# Editing a nanobody against an abortive infection protein-like target

The target is an abortive infection protein-like C-terminal domain-containing protein from Pseudomonadota.

Target sequence: MNLPFSSFGPPLSGKTLLALGEAAEAQFDSTDWTKFAYEVDEANLICNHPRLLRSLSFGDTDYGECVLQVVRHLQNNRPSALGALAQRPKIRTWIEENAPDAALELGLGQAHVVGPLRTLSSSEVVDRALKDADHLLHTRGPVSCVDRLHTALHGYLRDLCGKAGLTFAPDASLTTLFKLLRTEHPSFKNLGPQDQEMARVLGSMAATVDALNTLRNRASVAHPNEALLGEPEAMLMVNITRSLFHYLEAKT

Starting nanobody: QVQLQESGGGLVQAGGSLRLSCAASGRTFGVRYMGWYRQAPGKEREFVATIFLSGSAYYADSVKGRFTISRDNAKNTVYLQMNSLKPEDTAVYYCAAGNFRRGETTYNGISSFDYWGQGTQVTVSS

Here is the predicted structure of the unmutated complex.
């Protein structure tokens, strides 16, 4: 595992330090600061800071400068604590959305994260499942959202088939629905110059999503306190599912 | 208590360029991001660009690649460089400024800005 803000790496750029300060200023309350202070063993710097928490509490105009003082101190004296700050969900989410260059320098956003589709031509049920999956991904990690992603993709494929007037069994799998789209849906009968190869690729991606969901479900029943799906495998499912959504929306 | 003054608007032919400026004065130490909106006749005010103190910038899809927002923190001034202008860019351009609200993750909505300028007209002829 690479730790890009460890003592073995170069100092963070001023732009990235400023982004960290901006994120903390925007997102942290007093409880967040106190918990972080204990996490990185910096209670004296943070909790005994003459202005930081007081300025936050009263909404004083020097709060942003106090935040930057803390961030600069950590850079100079505790660079691993900046990494811990960057990994806090509130901070990470803000930086990923508002300062993508800083996210890259900090090693945030997980390499190979496919972005969610902003709009879908689908039912409210599918849209809800995708919003729930995005929320769980950012608050509890990728393992927590795999069931919701499977539900969303399954519902989306059913919606596509239904819009084309196709019929299918109530329990049709993702792979079965993909095959139905491939053979009967006007937008998917011909996938371009490498049609059969593309159909095989997409069918394999759908089958992988089914397999990872089945593994997750099996783990829940047999070993309720044991995680059999690792975070890299769950992230694979996230990225495959999102890639499928992007492709399917582009073809319809 | 923050005043925003736009300048640099005017008439330009399609394909031309303009550079807008917005100088902030007053109690500017609470200003953490600034942006540009525009309003064409008969249309709603729409987002153009936002920039943070860090220099990180965000753009509406309709202007990406053509417009560049930049910031001079020492002068409390933001700039909007508008290249490859189209008649559809004709609008009154408003400067806006804001401070962080706890929990907010998107800074391109009208409600995210506390202060607004009076606007400067940009007209792009065909």

The site is largely helical. One stretch of the target presents L18, A19, E22, E25, A26 and Q27, another presents W94, E97 and N98, and loops add T61 and A99. Numbering is sequential along each chain and follows no antibody scheme.

The binder meets this surface with its three variable loops. CDR1 reaches target E25 and T61, CDR2 spans from L18 and E22 to N98, and CDR3 lies against A26, Q27 and W94.

All structures and binding outcomes here are computed predictions, not measurements. Each variant is made from the baseline, the best design so far, and compared with it.

## 1. R32→Q and Y107→F

With R32→Q and Y107→F in place, binding is expected to decrease relative to the baseline. Binder R32, in CDR1, forms a salt bridge with target E25, while Y107, in CDR3, hydrogen-bonds to target W94 and rests against W94 and N98. Glutamine removes the charge and phenylalanine the hydroxyl. Either loss could matter, but the edits come together and the variant has no reliable pose.

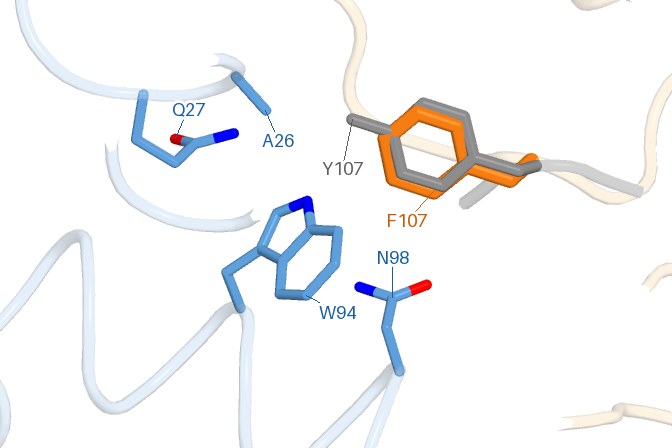
Y107→F overlaid on the baseline pose near target A26, Q27, W94 and N98, with the old side chain gray, the new one orange and target residues blue. Here and below, any dashes link polar atoms that lie close in one sampled model; a bond that most other predictions lack is treated as absent in the text.

## 2. F29→N and S56→L

Following F29→N and S56→L, the nanobody is predicted to bind more weakly. In the baseline, F29 in CDR1 lies against target T61, and S56 in CDR2 against target A99. The variant cannot be placed with confidence. Asparagine may offer too little nonpolar surface, or leucine may crowd a space that suits serine.

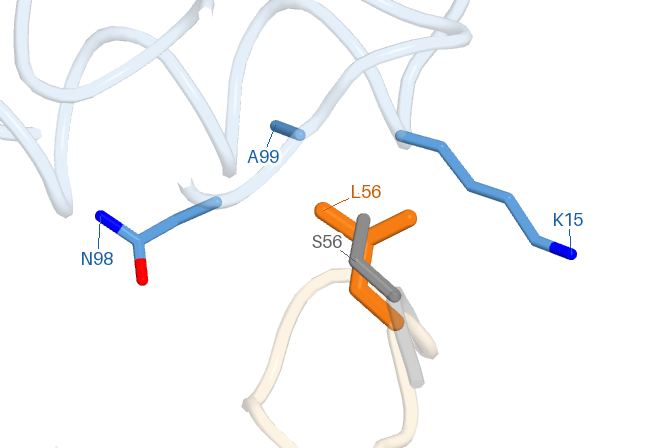
Binder S56→L beside target K15, N98 and A99.

## 3. L53→R

Judged against the baseline, the L53→R variant has a firmer predicted hold. This CDR2 position hydrogen-bonds to target E22 through its backbone both before and after the edit, and elsewhere binder R102 gains contact with target Q27. A positive side chain plausibly suits the acidic neighborhood better than leucine does, although no new salt bridge appears. R53 is carried forward.

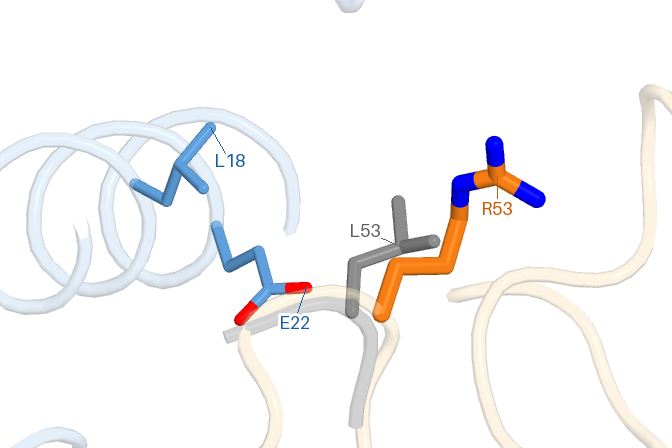
Binder L53→R beside target L18 and E22.

## 4. T105→I

The edit T105→I is predicted to be strongly destabilizing for binding. Binder T105, in CDR3, makes a backbone hydrogen bond to target N98, and the variant finds no dependable placement. Isoleucine keeps threonine's branched shape but is larger and lacks the hydroxyl, so size or polarity may matter in positioning this backbone.

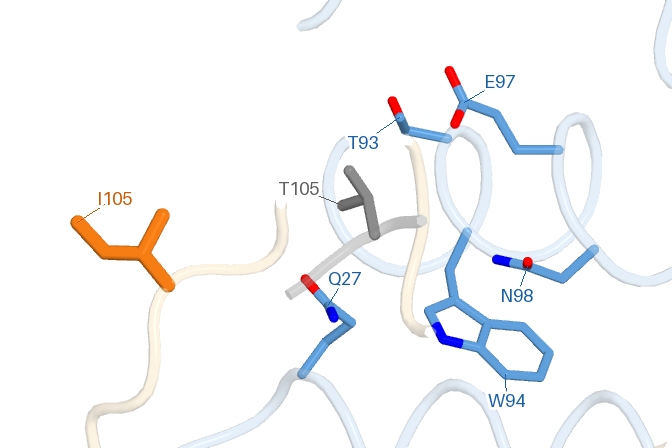
T105→I overlaid on the baseline pose near target Q27, W94, E97 and N98.

## 5. R53→K and T105→N

Computed binding with R53→K and T105→N worsens sharply. In the baseline, these positions make backbone hydrogen bonds to target E22 and N98, respectively; the variant's arrangement is uncertain. Lysine preserves the charge and asparagine the polarity, which suggests that those properties alone are insufficient at one or both positions.

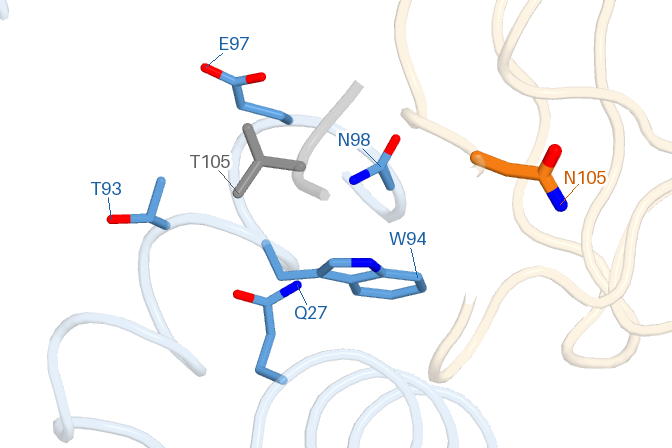
T105→N overlaid on the baseline pose near target Q27, W94, E97 and N98.

## 6. S111→D

Next to the baseline, the S111→D variant is predicted to bind far worse. Binder S111, in CDR3, has no consistent contact with the target, and the variant has no trustworthy pose, so contacts do not explain the result. The added negative charge might disturb the loop's own shape.

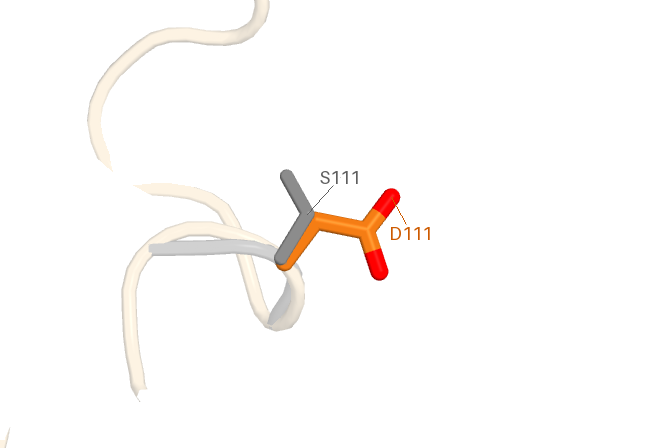
S111→D overlaid on the baseline pose, with no target residue close enough to draw.

## 7. R101→F

Once R101→F is made, binding is expected to fall far below the baseline. Binder R101, in CDR3, only grazes target A26, too little contact to account for the loss, and the variant's position is unresolved. Replacing a flexible cation with an aromatic ring may alter the loop or weaken attraction to this acidic site.

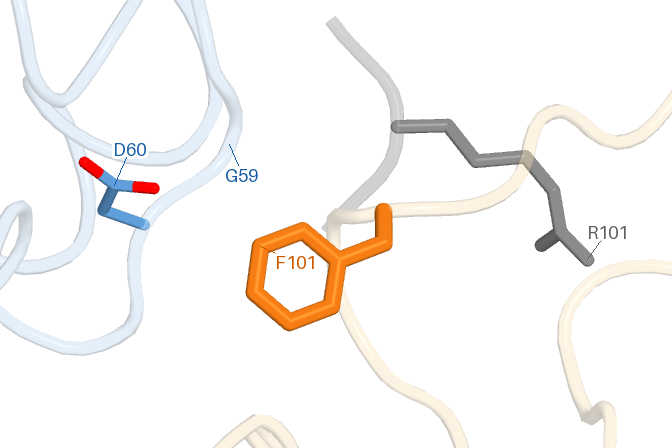
R101→F overlaid on the baseline pose near target G59 and D60.

## 8. S54→G and Y58→F

Following S54→G and Y58→F, both in CDR2, modelled binding is much weaker. Binder S54 touches target L18 and hydrogen-bonds to E22 through both backbone and side chain, while binder Y58 leans on target N98. Each edit removes a hydroxyl, and glycine also tends to loosen a backbone. Losing the serine's bond is a plausible cause, but no reliable complex emerges and neither edit is isolated.

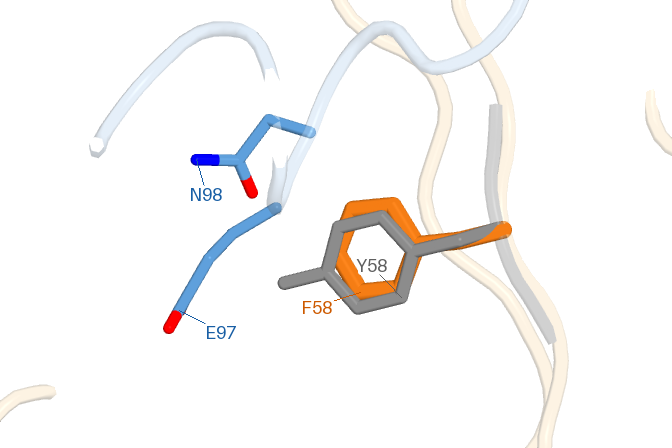
Y58→F overlaid on the baseline pose near target E97 and N98.

## 9. F52→I and Y107→S

Compared with the baseline, the variant carrying F52→I and Y107→S has a far looser predicted hold. Binder F52 in CDR2 and Y107 in CDR3 both press against target W94 and N98, and Y107 adds a hydrogen bond to W94. Without the two rings, no clear binding arrangement is found. The smaller side chains probably cannot cover this patch, though their separate costs are unknown.

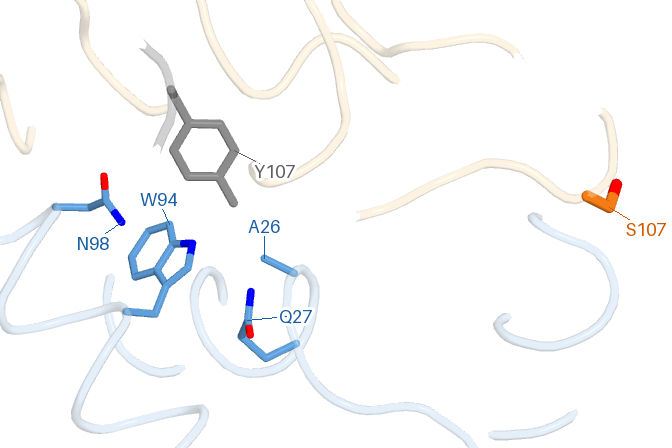
Y107→S overlaid on the baseline pose near target A26, Q27, W94 and N98.

## 10. Y58→K and R101→K

Together, Y58→K and R101→K are predicted to be strongly stabilizing for binding. Where binder Y58 simply rests on target N98, K58 hydrogen-bonds to it and forms a salt bridge with target E97. Binder K101 brushes target A26 much as arginine does, while binder G103 loses its backbone hydrogen bond to A26.

Lysine's long chain and charged tip suit the neighboring acid and amide, making K58 the likelier contributor, but no variant tests it alone. Both edits join R53 in the baseline.

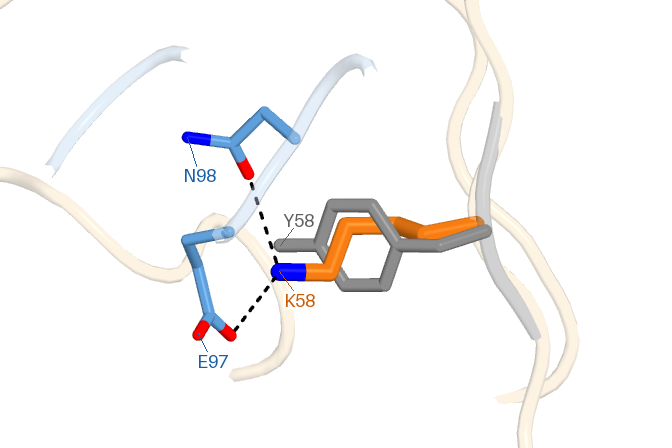
Binder Y58→K beside target E97 and N98.

## 11. T105→Y

Predicted binding with T105→Y worsens greatly. The baseline has a backbone hydrogen bond from this position to target N98, whereas the variant has no settled pose. Tyrosine offers a hydroxyl, but at the far end of a large ring. Taken with the isoleucine variant, this suggests that the loop needs a compact residue here.

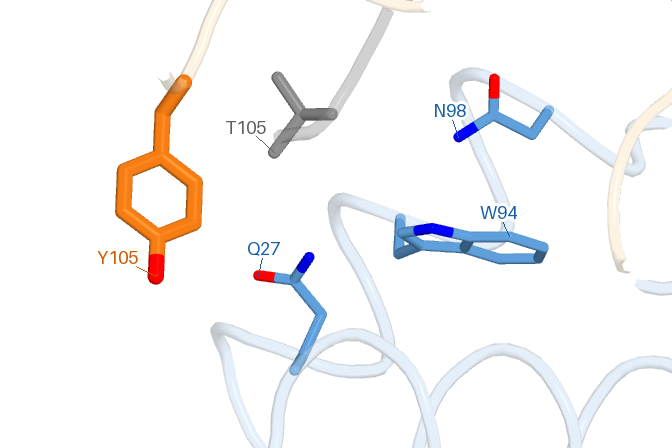
T105→Y overlaid on the baseline pose near target Q27, W94 and N98.

## 12. S54→T

Next to the baseline, the S54→T variant is expected to bind worse. Threonine keeps serine's contact with target L18 and A19 but loses its hydrogen bonds to E22. Binder R53 also loses its backbone bond to E22, and binder S56 leaves target A99.

New packing, by binder R32 on target E25 and binder R53 on target L18 and E22, apparently does not compensate. The extra methyl group may push CDR2 out of its hydrogen-bonding geometry.

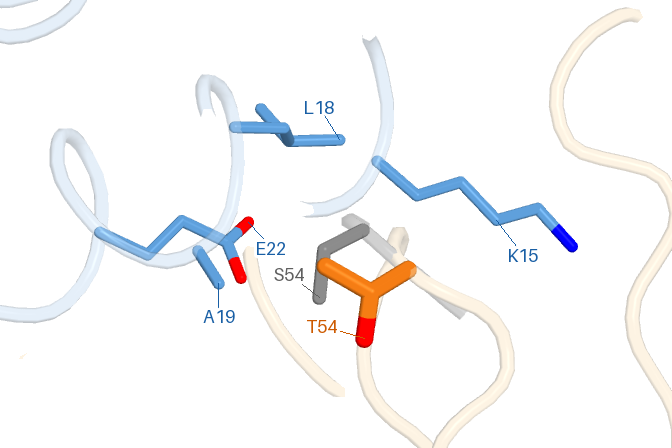
Binder S54→T beside target K15, L18, A19 and E22.

## 13. G103→Q and E104→L

With G103→Q and E104→L in CDR3, binding is expected to decrease steeply. Binder G103 lightly touches target A26 and Q27, and the backbone of E104 hydrogen-bonds to Q27. The variant cannot be positioned reliably. Glutamine may restrict a turn that glycine permits, or leucine may be poorly suited to a position that held a charge.

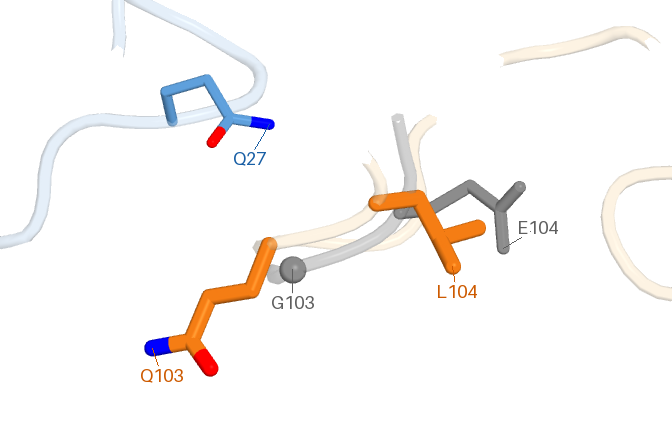
Binder G103→Q and E104→L beside target Q27.

## 14. E104→Y

Following E104→Y, the nanobody is predicted to bind much more weakly. The backbone hydrogen bond to target Q27 survives, so the contacts leave the drop unexplained. A bulky aromatic side chain may favor different CDR3 conformations than a flexible, well-solvated glutamate does.

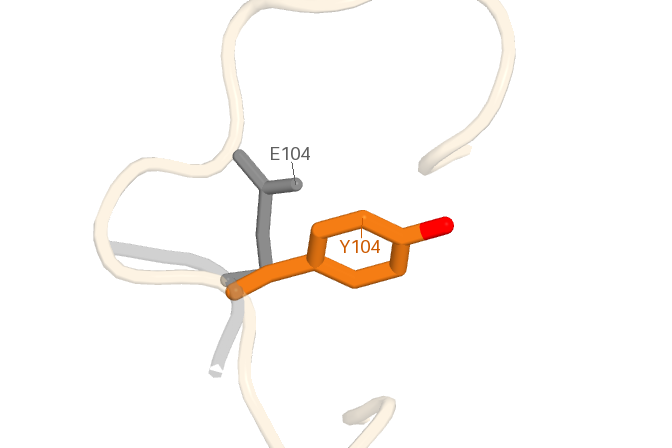
Binder E104→Y, with no target residue close enough to draw.

## 15. E104→R

Judged against the baseline, the E104→R variant has a looser modelled hold. Again the backbone bond to target Q27 persists, and the contacts offer no reason. Reversing the charge costs less than introducing tyrosine, perhaps because arginine remains flexible and hydrophilic. Adding positive charge evidently does not help everywhere, even against an acidic site.

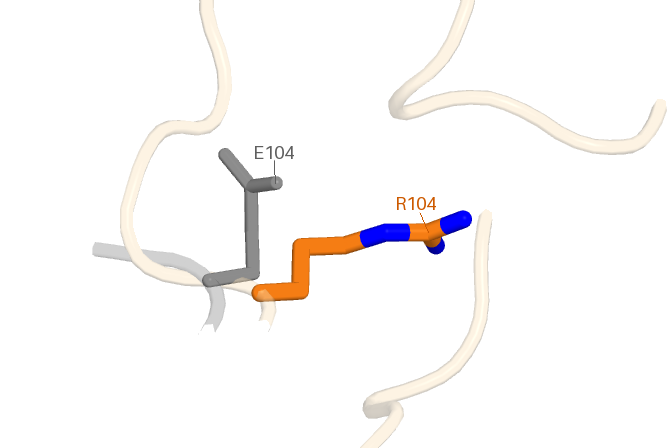
Binder E104→R, with no target residue close enough to draw.

## 16. F100→S

The edit F100→S is computed to be severely destabilizing for binding. Binder F100, in CDR3, lies against target E22, E25, A26 and W94, bridging the two helical stretches. Serine is too small to span them, and the variant yields no convincing pose. The ring probably serves as a central packing anchor.

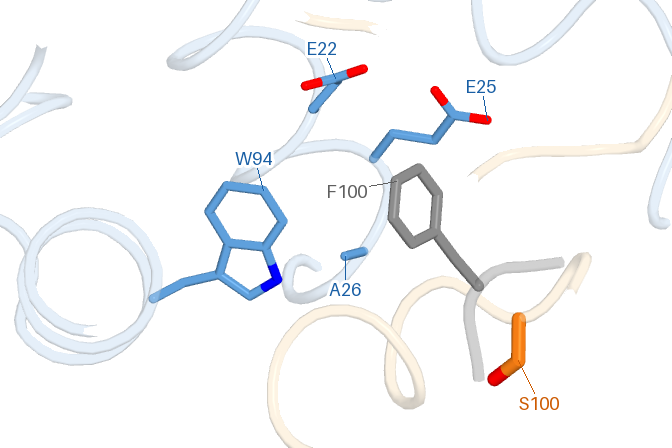
F100→S overlaid on the baseline pose near target E22, E25, A26 and W94.

## 17. S54→I

Predicted binding with S54→I worsens sharply. Isoleucine touches target L18, A19 and E22, but serine's hydrogen bonds to E22 disappear, as does the backbone bond from binder R53. Threonine loses the same bonds at a smaller cost. Both residues branch close to the backbone, suggesting that branching disrupts this fit and that greater nonpolar bulk compounds the problem.

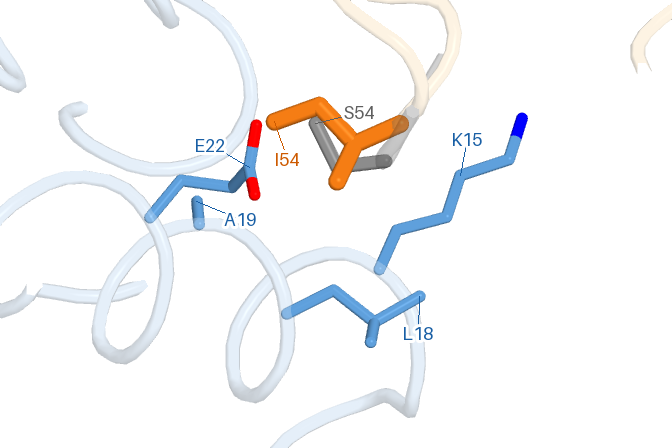
Binder S54→I beside target K15, L18, A19 and E22.

## The final design

The best design is variant 10, which carries L53→R, Y58→K and R101→K and is predicted to bind far better than the start.

Final sequence: QVQLQESGGGLVQAGGSLRLSCAASGRTFGVRYMGWYRQAPGKEREFVATIFRSGSAKYADSVKGRFTISRDNAKNTVYLQMNSLKPEDTAVYYCAAGNFKRGETTYNGISSFDYWGQGTQVTVSS

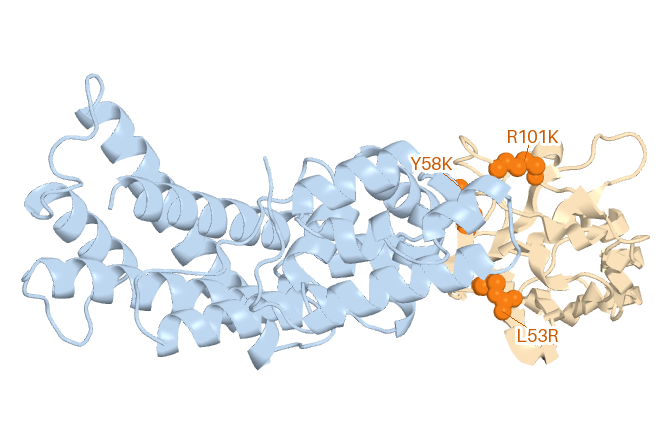
The whole final complex, with the target pale blue, the binder pale orange and side chains that differ from the start as orange spheres.

## What this target wants from a binder

The predictions favor an aromatic center around target W94, supplied by binder F52, F100 and Y107. The evidence is clearest for F100, since the other two are changed only in paired edits.

Around that center, they favor positive side chains near particular target acids: binder R32 at E25, R53 near E22, and K58 at E97 and its neighbor N98. Of these, only R53 has its benefit isolated by a single edit.

They also favor compact polar residues where the loops hydrogen-bond to the helices, with serine at binder position 54 for target E22 and threonine at 105 for target N98. Larger replacements are best avoided, even when they add packing.

Finally, the predictions favor a basic residue at binder position 101, glutamate at 104 and serine at 111, although these side chains make little direct contact. Phenylalanine at 101, tyrosine at 104 and aspartate at 111 each carry a large predicted cost, so a CDR3 side chain that scarcely meets the target should not be assumed free to change.